What a nanobody needs to fit a bacterial GIY-YIG protein

A tyrosine on a strand is the only aromatic residue at this site on a bacterial GIY-YIG domain-containing protein, where a helix lies beside a sheet. The binder is a nanobody. All structures and effects on binding here are computed, not measured.

Target: MWYVYVLISEMDGRRYIGCSGDLQRRMREHEDGMVASTRARRPLKLIHTEQFGSRIDAMKREKFFKTGKGREFLKLSGF

Starting nanobody: QVQLQESGGGLVQPGGSLRLSCAASGTTEPILVRGWYRQAPGKERELVASIVGDDWTQYAESVEGRFTISRDNVKNTLYLQMNSLKPEDTAMYYCRDIISGSWGQGTQVTVSS

Here is the predicted structure of the unmutated complex.
């Protein structure tokens, strides 16, 4: 199973979007400062996640959330 | 199809404790991301606590230090231990499978002042 996830930084109030085949491990990696792009932005909160049967579908959804339309979708859904 | 059933709500005095349970059925797979939400009358439903896998947890600021989310994978049950309860914690409490979006029916928690 593959997961697209959306974090919100309590430091800067901005989203981070990623995907992973192991969501629990990835959340720990972000929390422990092992992801360079979010290390300085901790603490982070998980605000949204979606599950996919394939990596390719999760990556497509991740790309969508990084577009202007994707950001609008997240805003309208309360994320 | 996942079915969720909450239990353990009730009437409690300020400063008291309750433990909520949420039993999951209708699935053979572990539910990876689960959470507790609450809704007070006239207010929007809000996230109280969530858990990813076995031990990655997050909490609303208003409950941090007082509430603890946990799970029992053998029983496929989610828990919320609520300590130092306040009148502001009065709400209908729901468990949710965050991936599927399924909700339980809710259990009422009332903290009388």
């Amino acid at each position: 199973m593959w997961y697209v996830y959306v974090l919100i930084s309590e430091m800067d109030g901005r989203r981070y979007i990623g995907c992973s085949g192991d969501l629990q491990r990835r959340m720990r990696e972000h929390e422990d400062g092992m992801v360079a792009s979010t290390r300085a932005r901790r603490p982070l909160k998980l605000i949204h996640t979606e599950q996919f049967g394939s990596r390719i579908d999760a990556m497509k959804r991740e790309k969508f959330f990084k577009t202007g339309k994707g950001r609008e979708f997240l805003k309208l859904s309360g994320f | 199809q996942v079915q969720l059933q909450e239990s353990g709500g009730g009437l409690v005095q300020p400063g008291g404790s309750l433990r909520l349970s949420c039993a999951a059925s209708g699935t053979t797979e572990p539910i990876l991301v689960r959470g507790w939400y609450r809704q007070a009358p006239g207010k929007e439903r809000e996230l109280v606590a969530s858990i990813v896998g076995d031990d990655w947890t997050q909490y609303a600021e208003s409950v941090e230090g007082r509430f603890t989310i946990s799970r029992d994978n053998v029983k496929n049950t989610l828990y919320l231990q609520m300590n130092s309860l306040k009148p502001e914690d009065t709400a209908m409490y729901y468990c949710r499978d965050i991936i599927s979006g399924s909700w339980g029916q809710g259990t009422q928690v009332t903290v009388s002042s």

Numbering runs sequentially along each chain rather than following an antibody scheme. Every mutation is in the nanobody, and each variant is built on and compared with the current lead, initially the starting design.

1. Do L to E at position 32, Y to L at 59 and I to G at 99 improve or spoil predicted binding? They spoil it. In the lead, L32 rests against target Y3 and L23, Y59 makes a backbone hydrogen bond to target K45, and I99 covers target Y3, T49 and Q51. The variant has no reliable pose, so the cause is unclear.

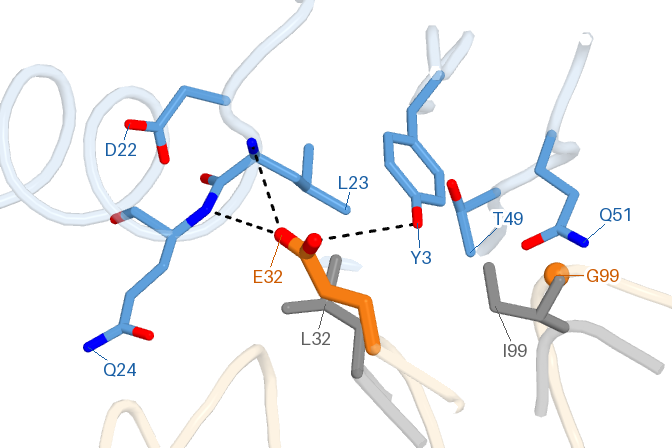
L to E at 32 and I to G at 99 near target Y3, L23, T49 and Q51, with old side chains gray, new ones orange and target residues blue. Throughout, dashed lines are the polar contacts of just the one model drawn; some don't hold up in repeat predictions, and the text doesn't count them.

2. With L to E at position 32 and I to E at 98, is binding modelled as more or less avid? Far less avid. I98 only grazes target T49, while L32 supplies nonpolar contact. Two new charges may be costly here, but the variant cannot be placed confidently.

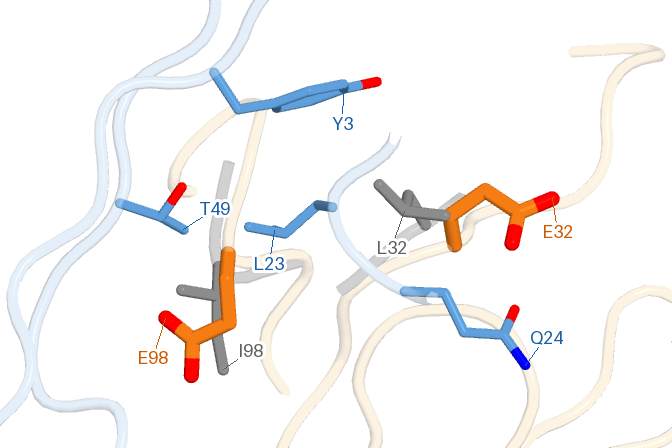
L to E at 32 and I to E at 98, overlaid on the lead's pose near target Y3, L23 and T49.

3. Should V to S at position 52 with W to M at 56 be prioritized? No, predicted binding falls sharply. V52 sits against target L23 and Q24. W56 lies on target M27, R28 and L46 and hydrogen-bonds to target E31. No dependable pose remains, plausibly because serine offers less nonpolar surface and methionine lacks the ring and its NH donor.

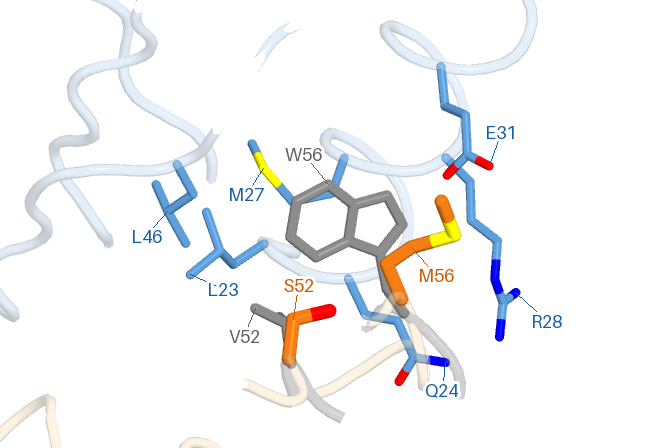
V to S at 52 and W to M at 56, overlaid near target L23, M27, E31 and L46.

4. What do V to I at position 33, G to S at 53 and Q to K at 58 do to computed binding? They impair it severely. V33 touches target T49, G53 brushes target Q24, and Q58 lies against target L46 and hydrogen-bonds to its backbone. The pose becomes uncertain; crowding or a lysine near target K45 could be responsible.

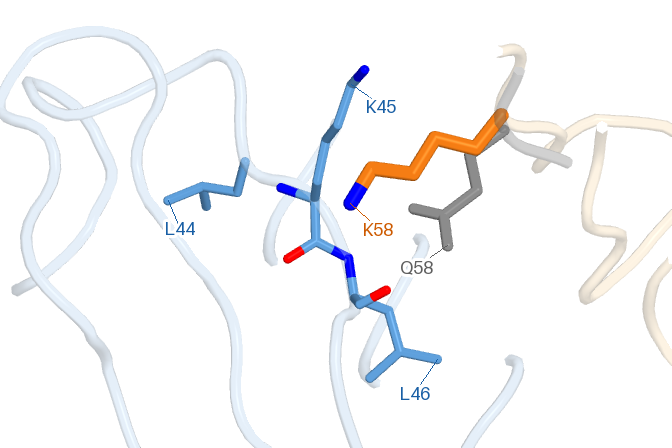
Q to K at 58, overlaid near target L44, K45 and L46.

5. Would S to R at position 100 be an upgrade in predicted binding? No, more of a wash. Neither side chain keeps a steady contact with the target, and the starting design remains the current lead.

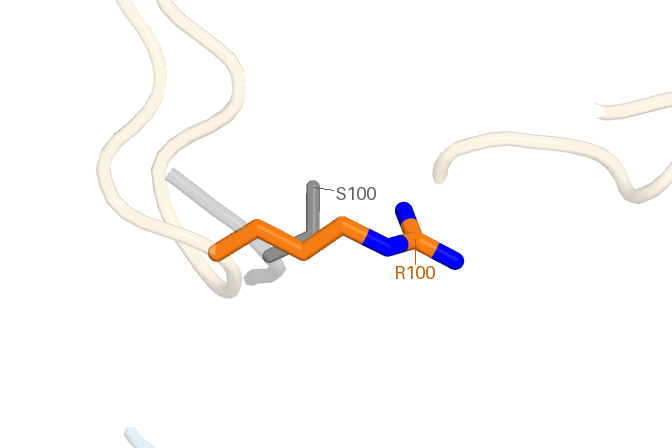
S to R at 100, with no target residue close enough to draw.

6. Do L to R at position 32, D to S at 55 and Q to M at 58 help or harm expected binding? They harm it greatly. D55 hydrogen-bonds to target Q24 and forms a salt bridge with target R28. Serine cannot supply that charge, and methionine lacks the amide of Q58, but without a trustworthy pose no single mutation can be blamed.

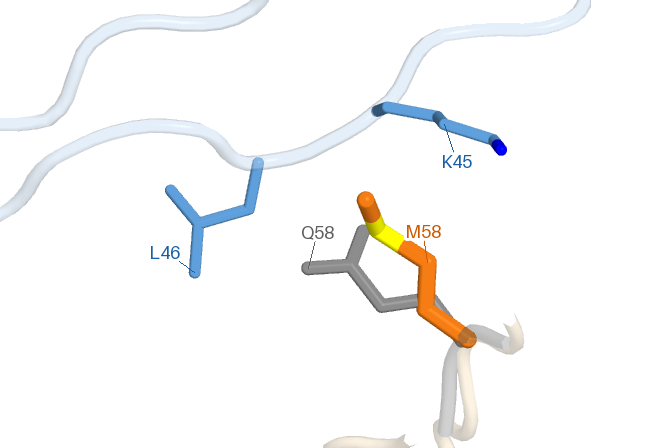
Q to M at 58, overlaid near target K45 and L46.

7. Is the variant with V to T at position 33 and W to P at 56 predicted to bind more or less avidly? Much less avidly. Threonine adds polarity beside target T49, while proline removes the ring that spans target M27 and L46 and constrains the backbone. Either may explain why no clear pose emerges.

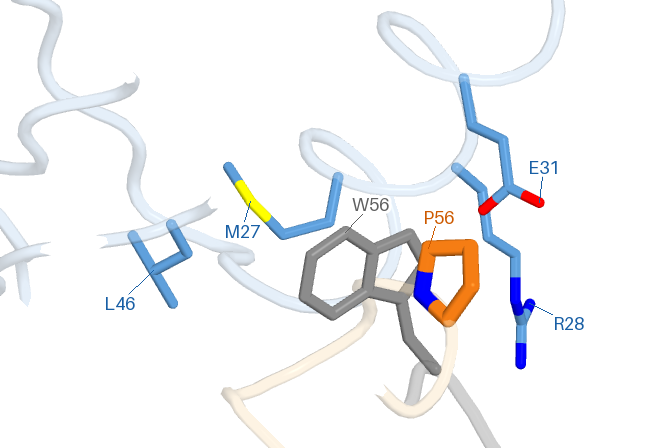
W to P at 56, overlaid near target M27, R28, E31 and L46.

8. Do V to L at position 33 and I to H at 99 deserve priority? No, computed binding drops steeply. Both original residues meet target T49. Their replacements may fit that part of the sheet poorly, though the pose is too uncertain to tell.

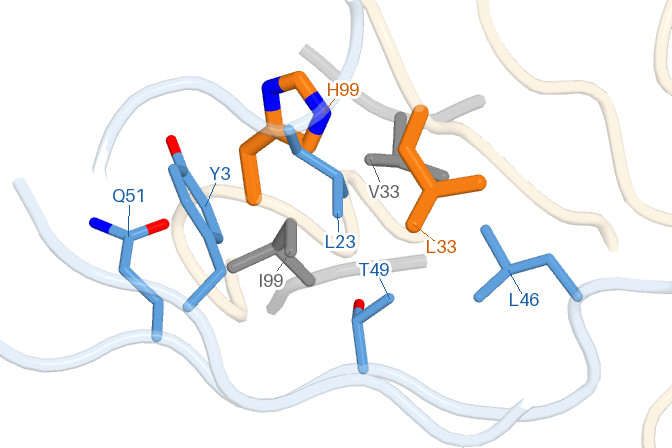
V to L at 33 and I to H at 99 near target Y3, T49 and Q51.

9. How do L to E at position 32 and S to R at 100 affect predicted binding? They enhance it, and both pass into the new lead. E32 keeps the contact with target Y3 but gives up target L23, and R100 still has no steady partner. Since R100 alone changes little, E32 appears to help in its company, although the contacts do not explain why.

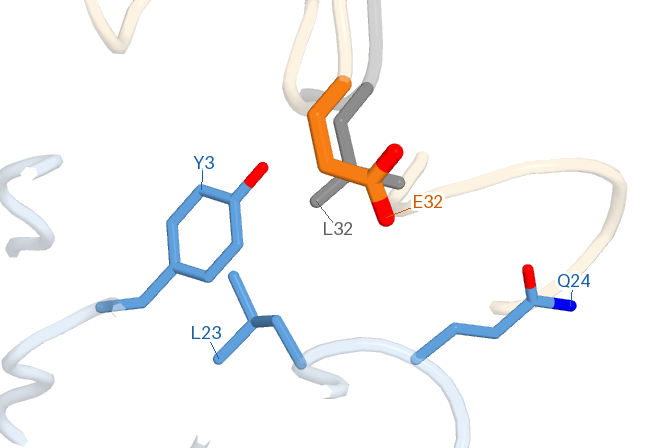
L to E at 32 near target Y3, L23 and Q24.

10. Would E to W at position 32, W to L at 56 and I to H at 99 be a modelled upgrade? No, a major downgrade. Two positions touching target Y3 gain rings, while position 56 loses its hydrogen-bond donor for target E31. No convincing pose is found, as in the earlier variants replacing W56.

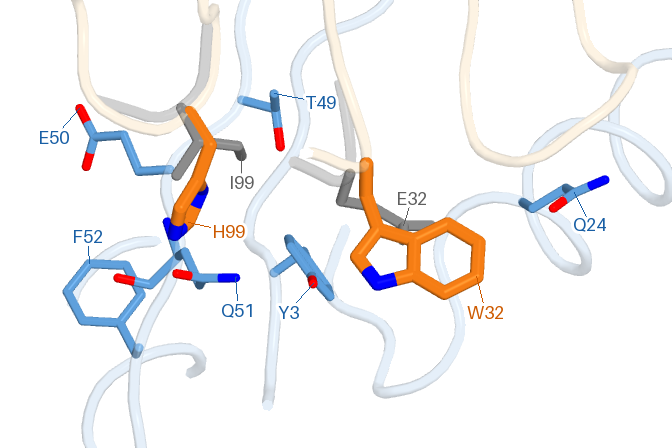
E to W at 32 and I to H at 99, overlaid near target Y3, T49 and Q51.

11. Do D to L at position 55, I to E at 98 and I to G at 99 improve or spoil predicted binding? They improve it, and all three enter the current lead. G99 trades side-chain packing on target Y3 and Q51 for a backbone-to-backbone hydrogen bond with Q51. R100 now rests on that glutamine too, while E98 only skims target T49.

    At the helix, L55 gives up the salt bridge and bonds to target Q24 through its backbone. V52 gains target M27, and W56 loses target R28. Glycine may let CDR3 settle closer to the strand, but no mutation is isolated. E98 and G99 each appear in an earlier losing variant, so context seems to matter.

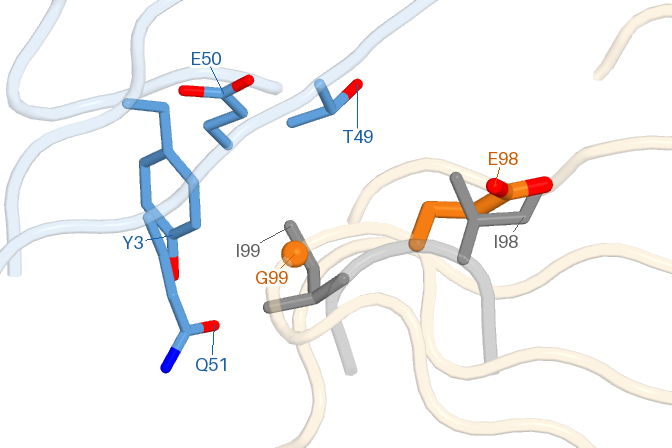
I to E at 98 and I to G at 99 near target Y3, T49, E50 and Q51.

12. With E to K at position 98 and R to N at 100, is expected binding more or less avid? Far less avid. K98 reaches target Q51, but N100 has no steady contact. The G99 backbone bond disappears, as does the contact between V52 and target M27. Nanobody Y37 and Q58 gain hydrogen bonds to the backbones of target I47 and L44, respectively, suggesting a shifted fit that does not repay the losses.

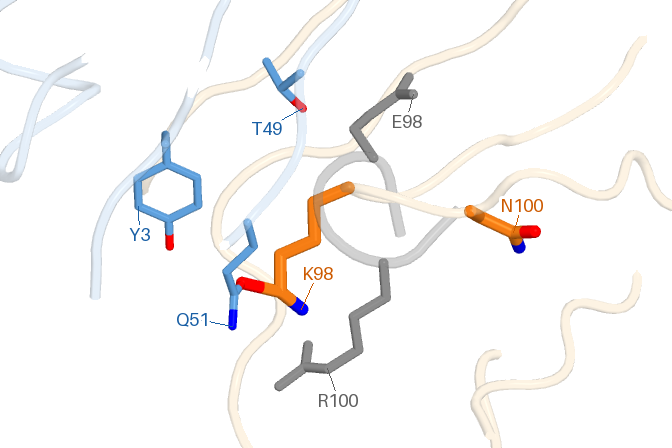
E to K at 98 and R to N at 100 near target Y3, T49 and Q51.

13. Should Y to W at position 59 with E to L at 98 be prioritized? No, predicted binding falls. W59 keeps the backbone hydrogen bond to target K45, and L98 adds one to target T49, but V52 loses target M27. That packing may be worth more than the added bond.

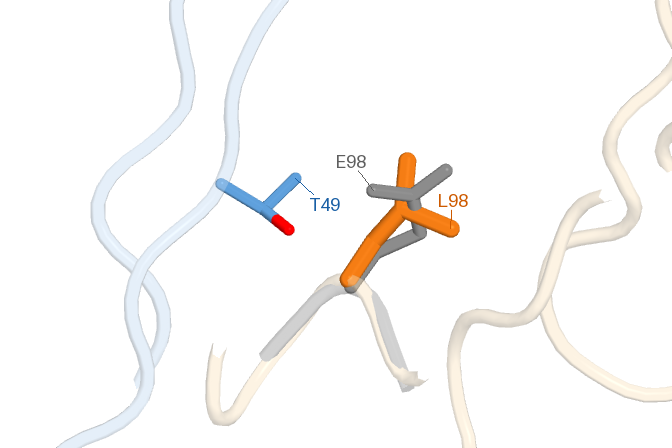
E to L at 98 near target T49.

14. What do G to H at position 53, L to E at 55 and R to N at 100 do to modelled binding? They impair it badly. Histidine adds bulk beside target Q24, and asparagine shortens the side chain resting on target Q51. Glutamate could in principle pair with target R28, but there is no reliable pose to show it.

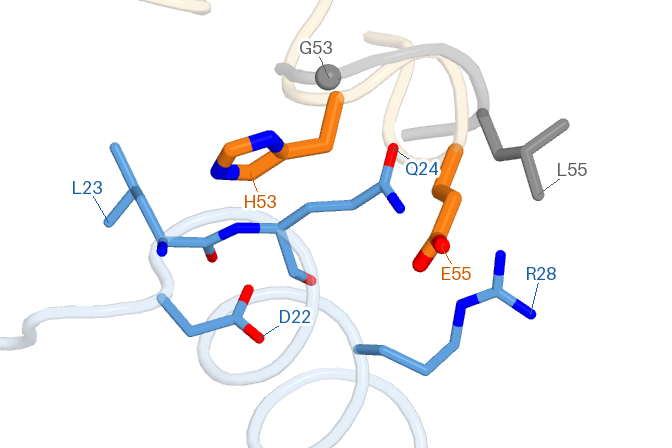
G to H at 53 and L to E at 55, overlaid near target L23, Q24 and R28.

15. Would V to S at position 33, D to N at 54 and L to A at 55 be a predicted upgrade? No, a large downgrade. V33 lightly touches target L23, L46 and T49, while D54 and L55 hold target Q24 through backbone bonds. The pose becomes doubtful, perhaps because side chains also shape the loop presenting those bonds.

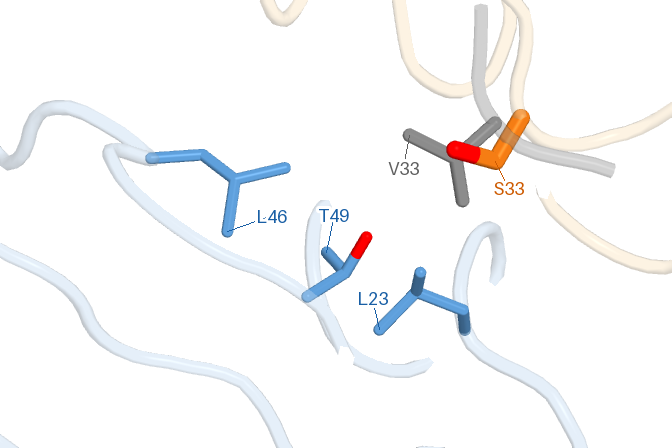
V to S at 33 near target L23, L46 and T49.

16. Does R to M at position 34 improve or spoil computed binding? It improves it and joins the lead. Neither residue steadily touches the target, so contacts do not explain the gain. Removing the charge may help indirectly.

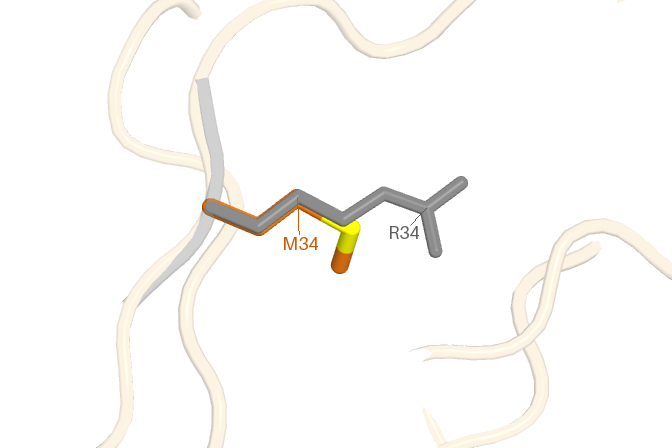
R to M at 34, with no target residue close enough to draw.

The last variant is the best overall, with a confidently modelled interface and far better predicted binding than the start. It carries E32, M34, L55, E98, G99 and R100.

Final nanobody: QVQLQESGGGLVQPGGSLRLSCAASGTTEPIEVMGWYRQAPGKERELVASIVGDLWTQYAESVEGRFTISRDNVKNTLYLQMNSLKPEDTAMYYCRDEGRGSWGQGTQVTVSS

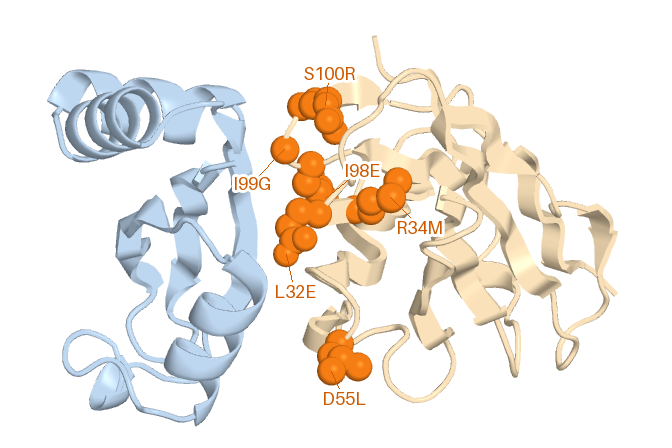
The final complex, with the target pale blue, the nanobody pale orange and side chains that differ from the start as orange spheres.

What does this target want from a binder? At the helix, the predictions favor nonpolar V52 against target L23, Q24 and M27, with backbone bonds from positions 54 and 55 to target Q24. A salt bridge to target R28 is dispensable. W56 supplies a broad ring for target M27 and L46 and a donor for target E31.

Along the sheet, they favor an amide at 58 for the target L46 backbone, compact V33 at target T49, and E32 against target Y3. Small G99 and long R100 meet target Q51, with acidic E98 alongside. Away from the contacts, methionine is preferred to arginine at 34.

The predictions discourage replacing W56, V33 or Q58, enlarging G53, or using H99 or N100. Each warning comes from combined mutations, so none proves that one substitution is at fault.